Q: The target is a methylated-DNA--protein-cysteine methyltransferase from Alphaproteobacteria. The site mixes arginines and lysines with glutamines and a few nonpolar side chains. How can a helical minibinder satisfy so much charge while finding something to pack against?

Target: MTLIFDAFDTPIGEMVAVFSDDALCLLDFSDCQDRNERLLQQRYPRYSKEMKVNPFNIRDRVLKYFKGDADAFRGLKLETGGTVFQQSVWRALQEIPHGKTLSYAELARNIDNPKAVRAVGSANGKNPIAIIIPCHRVIGSNGSLTGYAGGVDRKRQLLALEGAL

Starting binder: SEEDIRIMERFLKIMRKALRKSKAKLRKARQKLRELQQSGEATEEEIEDAKAEVQRLKYNYEDNLEYTLAASLDLEEEKRVLKKYKASQ

Modelled complex:
């Protein structure tokens, strides 16, 4: 299977985007290399890598997002893989509007598994598509940013960009 | 609440079933890899494909284990909270 890779700079660090056909299957920071490889190998055990520049306008879309365009990813196909539980969490994340946040407890309620705070946190940590599946929009009930795979500083920058702080 | 606990127990049962299935798939894939390595007839490509499949299933098993453990801890915490509430009435 051939996966299409593009790596490009953003205001908060280099990101890598990976496509399977026309579906985005990974978007994350390049300095999370071991994590990114693990996420890809879970779905694509043996893949060949093809480098392309701006496949499906991914660079343009990401840069539009950083300029404040809340609709930058409209029409982009996503392929996440994952367990039924992970997919339910990631779908619920996508319901959080640009500029808004939820607590982990609110997210757990939104998937009809109340009080499953640790479980939704675990699924957030396995999110393969940063920004577009907005796990950065989930924060502690006291407002603490707690964890983010790309680092708490990046989480803060994304939330500030969105006007959610 | 007791209803929250019942819902959490239902989800945990589903997660434990998925965990058992992922463990069985991993065990089966490891068996297949051992058989290919011992046969003397497997190509390097066949062995590499089997190794990659073992790694894929290992990652999937580890993920199932992680979120099942997390859900189990959430359930135990809610049971403690309910027990404490009942004792205070």
């Amino acid at each position: 299977m051939t996966l299409i890779f593009d790596a490009f700079d953003t205001p908060i660090g280099e990101m890598v985007a990976v496509f399977s056909d026309d579906a985005l299957c990974l978007l994350d920071f390049s300095d999370c290399q071991d994590r990114n490889e693990r996420l890809l190998q879970q779905r694509y055990p043996r893949y060949s890598k093809e480098m392309k520049v701006n496949p499906f306008n991914i660079r343009d879309r990401v840069l539009k997002y950083f300029k404040g365009d809340a609709d930058a990813f409209r029409g982009l196909k996503l392929e996440t893989g994952g367990t039924v539980f992970q997919q339910s969490v990631w779908r619920a994340l996508q319901e959080i509007p640009h500029g808004k946040t939820l607590s982990y407890a609110e997210l757990a309620r939104n998937i009809d598994n109340p009080k499953a705070v640790r479980a939704v946190g675990s699924a957030n940590g396995k999110n393969p598509i940063a920004i577009i599946i907005p796990c950065h929009r989930v924060i502690g009930s006291n407002g603490s940013l707690t964890g983010y795979a790309g680092g708490v500083d990046r989480k803060r920058q994304l939330l500030a960009l969105e006007g959610a702080l | 609440s007791e209803e929250d606990i019942r819902i959490m127990e239902r989800f945990l049962k589903i997660m434990r079933k998925a965990l058992r299935k992922s463990k069985a798939k991993l065990r089966k894939a490891r068996q297949k890899l051992r058989e290919l390595q011992q046969s003397g007839e497997a190509t390097e490509e066949e062995i590499e494909d089997a190794k990659a499949e073992v790694q894929r299933l290992k990652y999937n098993y580890e993920d199932n284990l992680e979120y099942t453990l997390a859900a189990s801890l959430d359930l135990e915490e809610e049971k403690r909270v309910l027990k404490k509430y009942k004792a205070s009435q």

A: The starting binder lays its second helix across the site, offering carboxylates to the basic residues, while its first helix meets target F85 and the loop from D112 to K115. All structures and outcomes here are computed predictions, not laboratory measurements. Each variant is compared with the template, the best design so far, and substitutions are always in the binder.

Q: What does D4V+D63N do? D4 touches target P114 and pairs with K115, while D63 forms salt bridges with target R38 and K126 and a hydrogen bond with Q42.

A: It brings a large predicted loss, and no reliable binding arrangement emerges. Removing carboxylates from a basic surface is the likely cause, though the two effects cannot be separated.

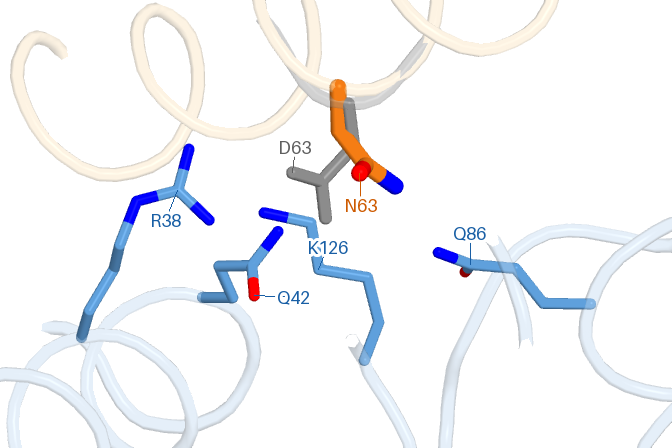
D63N near target R38, Q42, Q86 and K126, overlaid on the template's pose, with the old side chain gray, the new one orange and target residues blue. In every panel, a dashed line is a polar contact in that particular model; the discussion ignores those that don't recur across predictions.

Q: And I7A+E45Q? I7 rests on target P114, and E45 grazes target R46.

A: Predicted binding is reduced. A7 still reaches P114, while Q45 has no lasting contact. Less nonpolar surface or the missing charge near R46 could be responsible.

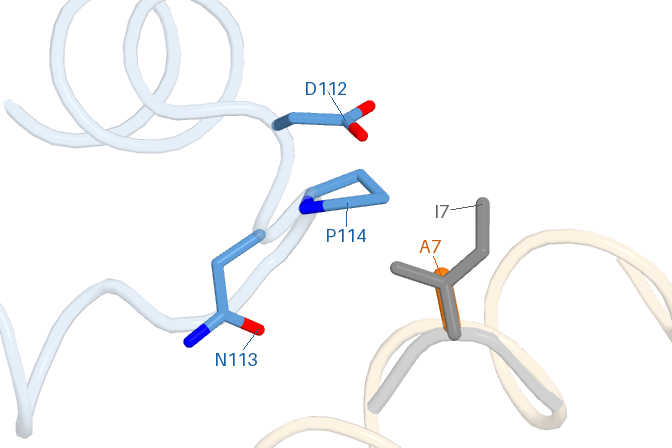
I7A beside target D112, N113 and P114.

Q: In R56G+Y59F, the arginine lies against target Q42 and P45, and the tyrosine against R38, Q41 and Q42. What follows?

A: The variant is inferior by the score. F59 keeps the tyrosine's contacts, but G56 only brushes Q41 and Q42, and the first helix loses its hold on target P114. Glycine, which removes packing and tends to loosen helices, is the likelier culprit.

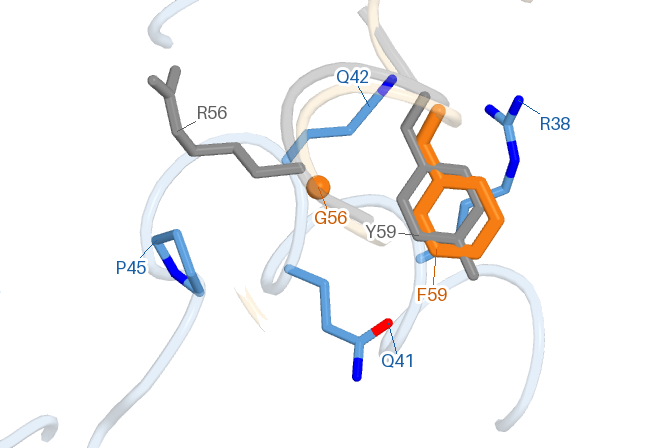
Y59F and R56G with target R38, Q41, Q42 and P45.

Q: What about V81E, at a second-helix position with no persistent target contact?

A: It is predicted to be neutral. E81 also stays off the target, so its charge presumably finds no partner.

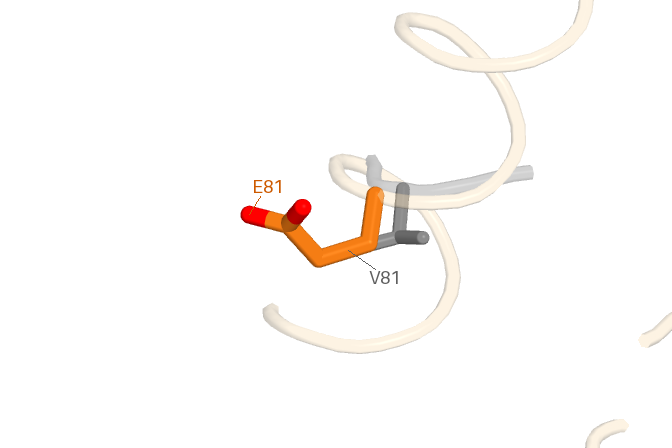
V81E, with no target residue near enough to draw.

Q: M15, in the first helix, packs against target F85. How does M15L fare?

A: Predicted binding is improved, and this becomes the template. L15 has no stable target contact, but binder F11 now reaches target F85 and A119 and leaves D112, while D4 gives up its salt bridge. The gain may come from this resettling of the helix more than from leucine itself.

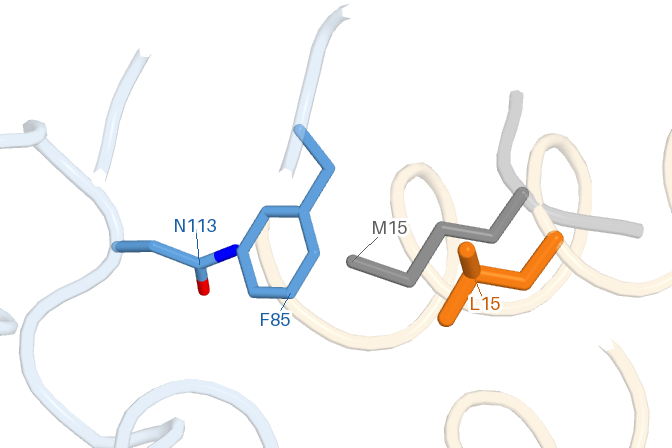
M15L near target F85 and N113.

Q: Take M8S+D49G+A70G. M8 lies on target K115, D49 pairs with target R46, and A70 sits against target R118 and A119.

A: The result is a predicted loss. The new residues barely reach K115, R46 and R118, respectively. Thinner packing, a missing salt bridge and glycines within a helix could all contribute.

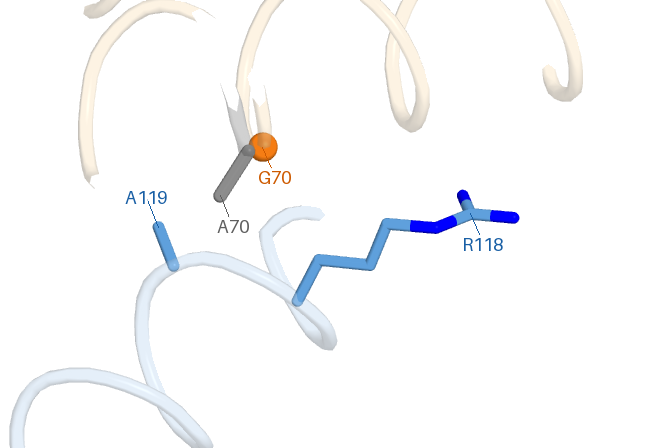
A70G next to target R118 and A119.

Q: D74 packs against target A116, V117 and R118, hydrogen-bonds to the backbone of V117, R118 and A119, and pairs with the R118 side chain. What does D74P do?

A: It is predicted to be strongly deleterious. P74 touches only target K115. Aspartate appears to cap the start of a target helix, where backbone NH groups need acceptors. Proline's side chain cannot do that, and it may also distort the binder's helix.

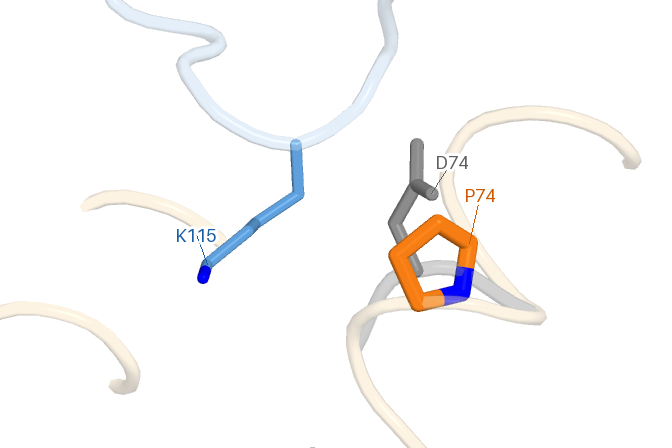
D74P near target K115, with the template overlaid on the variant's pose.

Q: How about Y59E+D74Y? Y59 covers target R38, Q41 and Q42, and D74 meets the target backbone and R118.

A: Predicted binding is greatly reduced, with no dependable placement of the binder. Tyrosine, like proline, lacks the compact carboxylate that seems to suit position 74, but losing the ring at 59 may add to the damage.

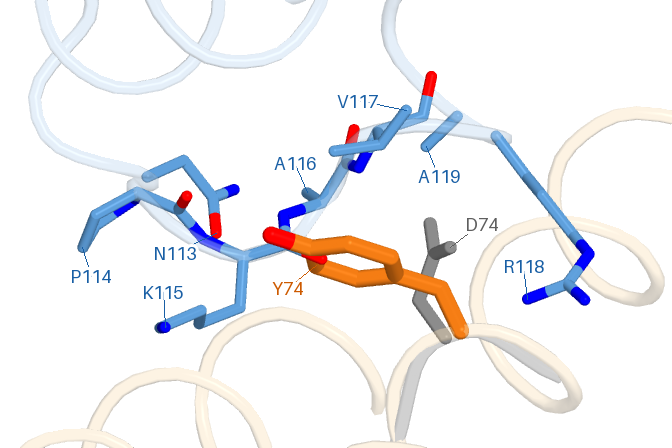
D74Y overlaid on the template's pose, near target N113 through A119.

Q: D49N+A70F changes the salt-bridge partner of target R46 and the alanine against target R118 and A119. What is the outcome?

A: It is inferior by the score. N49 still packs against R46 and hydrogen-bonds to it, and F70 adds target S122 to the alanine's contacts. Losing the charge pair or crowding a close approach may outweigh that extra contact.

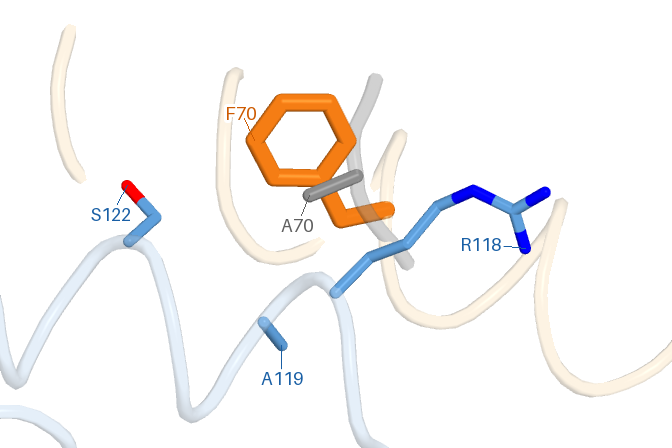
A70F with target R118, A119 and S122.

Q: And E53D+E66F? E53 skims target P45, while E66 hydrogen-bonds to target S122 and pairs with K126.

A: Predicted binding is essentially unchanged, so the template stays. D53 has no regular contact, F66 packs on S122, and the binder shifts, with its first helix gaining contacts at target D112 and P114. New packing may offset the lost polar bonds.

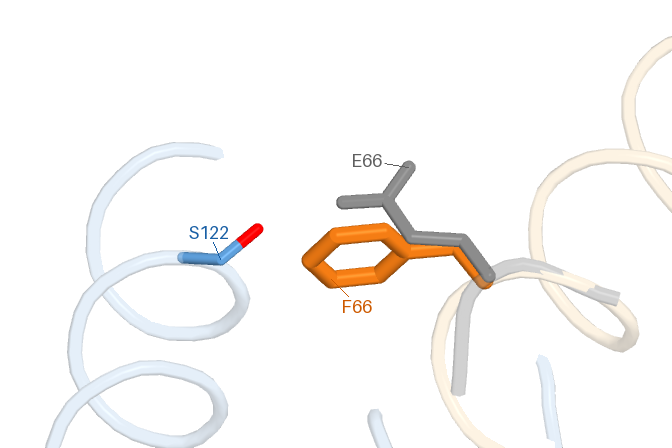
E66F beside target S122, with the template overlaid on the variant's pose.

Q: E62 forms a salt bridge with target R38, and L73 leans on target R118. What comes of E62A+L73V?

A: The pair is predicted to be deleterious. A62 leaves the target, V73 still touches R118, and binder D74 loses its packing on target V117. The missing salt bridge could explain it, as could valine's poorer fit in a helix.

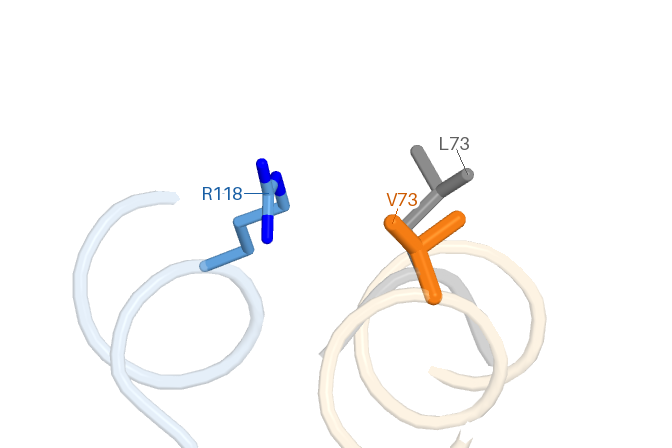
L73V against target R118.

Q: Consider A52Q+D63V+E66L. A52 sits against target P45 and R46, D63 pairs with target R38 and K126, and E66 meets S122 and K126.

A: The predicted loss is large, and the binder finds no convincing position. Both acidic partners of K126 are gone. Since an earlier variant tolerates losing E66, suspicion falls on D63V, although glutamine could also crowd position 52.

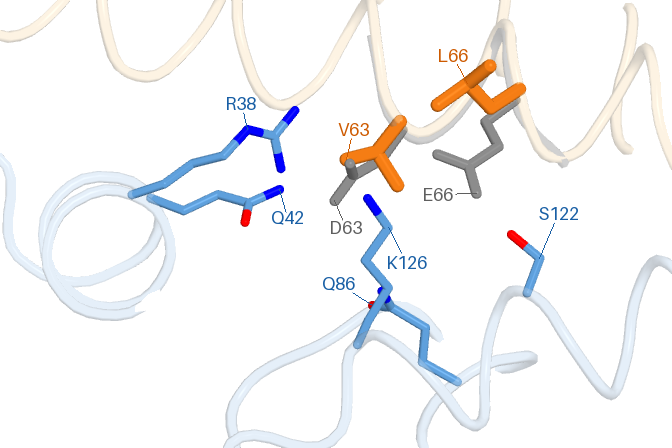
D63V and E66L overlaid on the template's pose, with target R38, Q42, Q86, S122 and K126.

Q: What about F11L+E48I+Y67I? F11 touches target F85, N113 and A119, and E48 has no consistent contact. Y67 packs against target F85, Q86, S122 and A123, with a hydrogen bond to Q86.

A: This variant is superior by the score and becomes the template. L11 keeps F85 and N113, I48 reaches target R46, I67 meets F85 and A119, and binder E78 gains a salt bridge with target K115. Smaller aliphatic groups may fit around F85 better than aromatic rings, but this variant cannot apportion the credit.

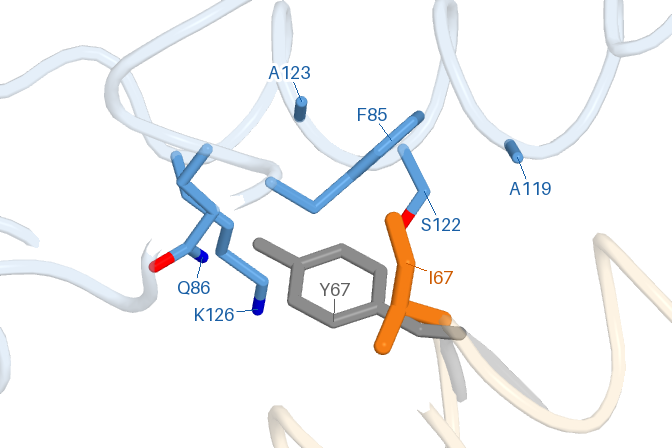
Y67I among target F85, Q86, A119, S122, A123 and K126.

Q: L15 now only grazes target F85, as N64 does target T83. What does L15M+N64H give?

A: It gives a predicted gain and is carried forward. M15 packs on F85, H64 packs on T83, and binder D63 adds a hydrogen bond to target Q86. Leucine scored better earlier, so either histidine supplies the gain or methionine suits the space now that its neighbors are smaller.

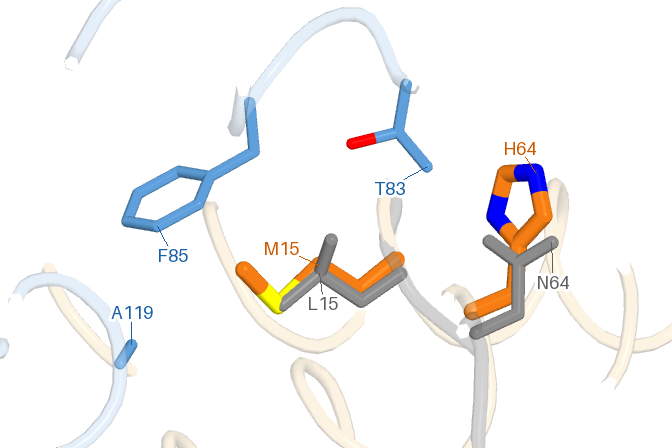
L15M and N64H with target T83, F85 and A119.

Q: I48 rests against target R46. What happens with I48E?

A: Predicted binding is unchanged, and I48 is retained. E48 hardly touches R46. This reversal suggests that the earlier three-substitution gain owes more to positions 11 and 67, singly or together.

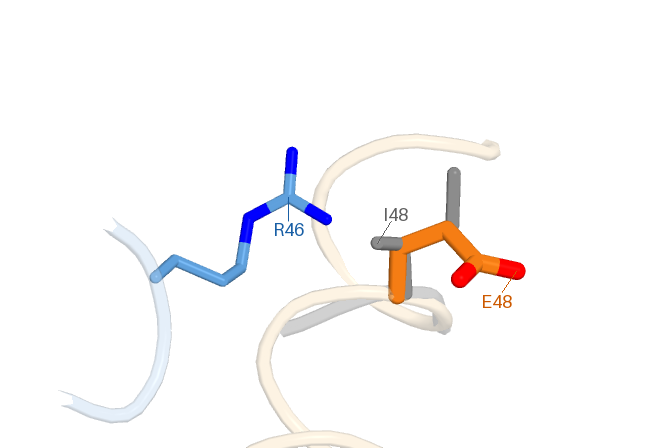
I48E near target R46.

Q: And E77M, where the glutamate just brushes target R118?

A: It is predicted to be neutral and is not adopted. M77 makes equally faint contact, so the position probably lies too far out to matter much.

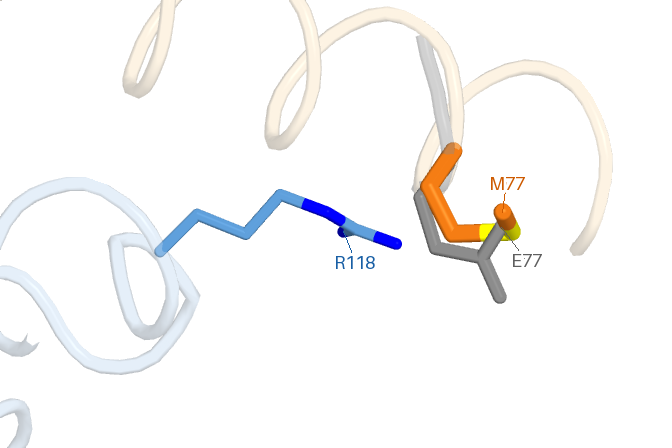
E77M near target R118.

Q: How does E53F+D63Y+E78D fare? E53 skims target P45, and E78 lies against target K115. D63 pairs with target R38 and K126 and hydrogen-bonds to Q42 and Q86.

A: It is far inferior by the score, and no trustworthy complex is predicted. Tyrosine puts a bulky neutral group between basic residues. Asparagine and valine at 63 also accompany large losses, which implicates the aspartate, though it is never replaced alone.

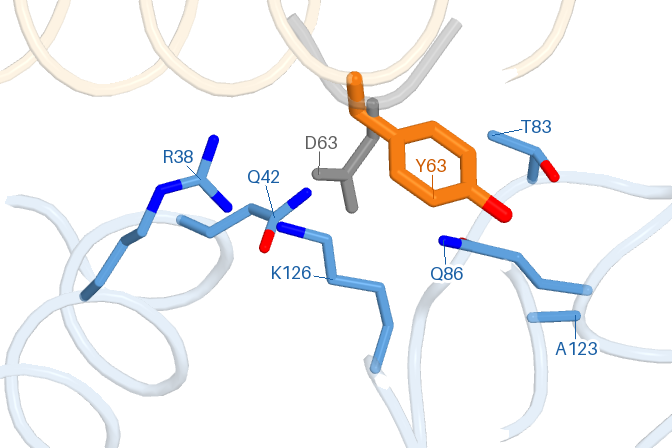
D63Y overlaid on the template's pose, with target R38, Q42, T83, Q86, A123 and K126.

Q: D4 packs against target K115. What does D4E do?

A: Predicted binding stays about the same, so the template stands. E4 keeps the contact, suggesting that this edge of the interface accepts either acid.

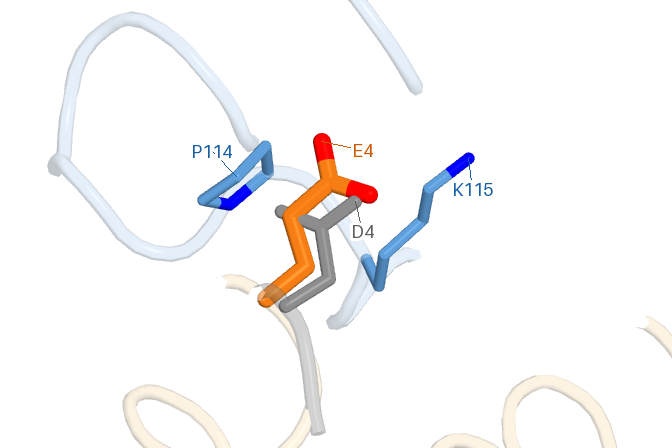
D4E beside target P114 and K115.

Q: Which design comes out best overall?

A: The template carrying F11L+E48I+N64H+Y67I, with methionine restored at 15. It is far superior to the start by the score, and its interface is predicted with confidence.

Final binder: SEEDIRIMERLLKIMRKALRKSKAKLRKARQKLRELQQSGEATEEEIIDAKAEVQRLKYNYEDHLEITLAASLDLEEEKRVLKKYKASQ

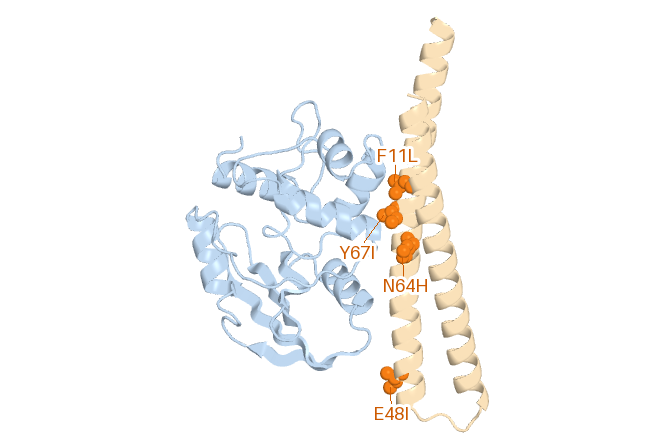
The final complex, with the target pale blue, the binder pale orange and side chains differing from the start as orange spheres.

Q: What does this target want from a binder?

A: The predictions favor two aspartate anchors: binder D74 against the target backbone at V117 to A119, and binder D63 between target R38 and K126. The evidence is more direct for D74. Acids at binder 49 and 62, facing target R46 and R38, also appear useful.

Around target F85, they favor nonaromatic hydrophobic side chains, here binder L11, M15 and I67, with H64 against target T83. Binder Y59 and R56 cover the target's Q42 region, and alanine seems to suit position 70, although these are only changed in combination. Binder positions 48, 77 and 81 tolerate the alternatives tried, and position 4 takes either acid.

The predictions argue against neutral replacements for either anchor, proline or glycine in the contacting helix, and trimming away side chains that pack or pair with the target's basic residues.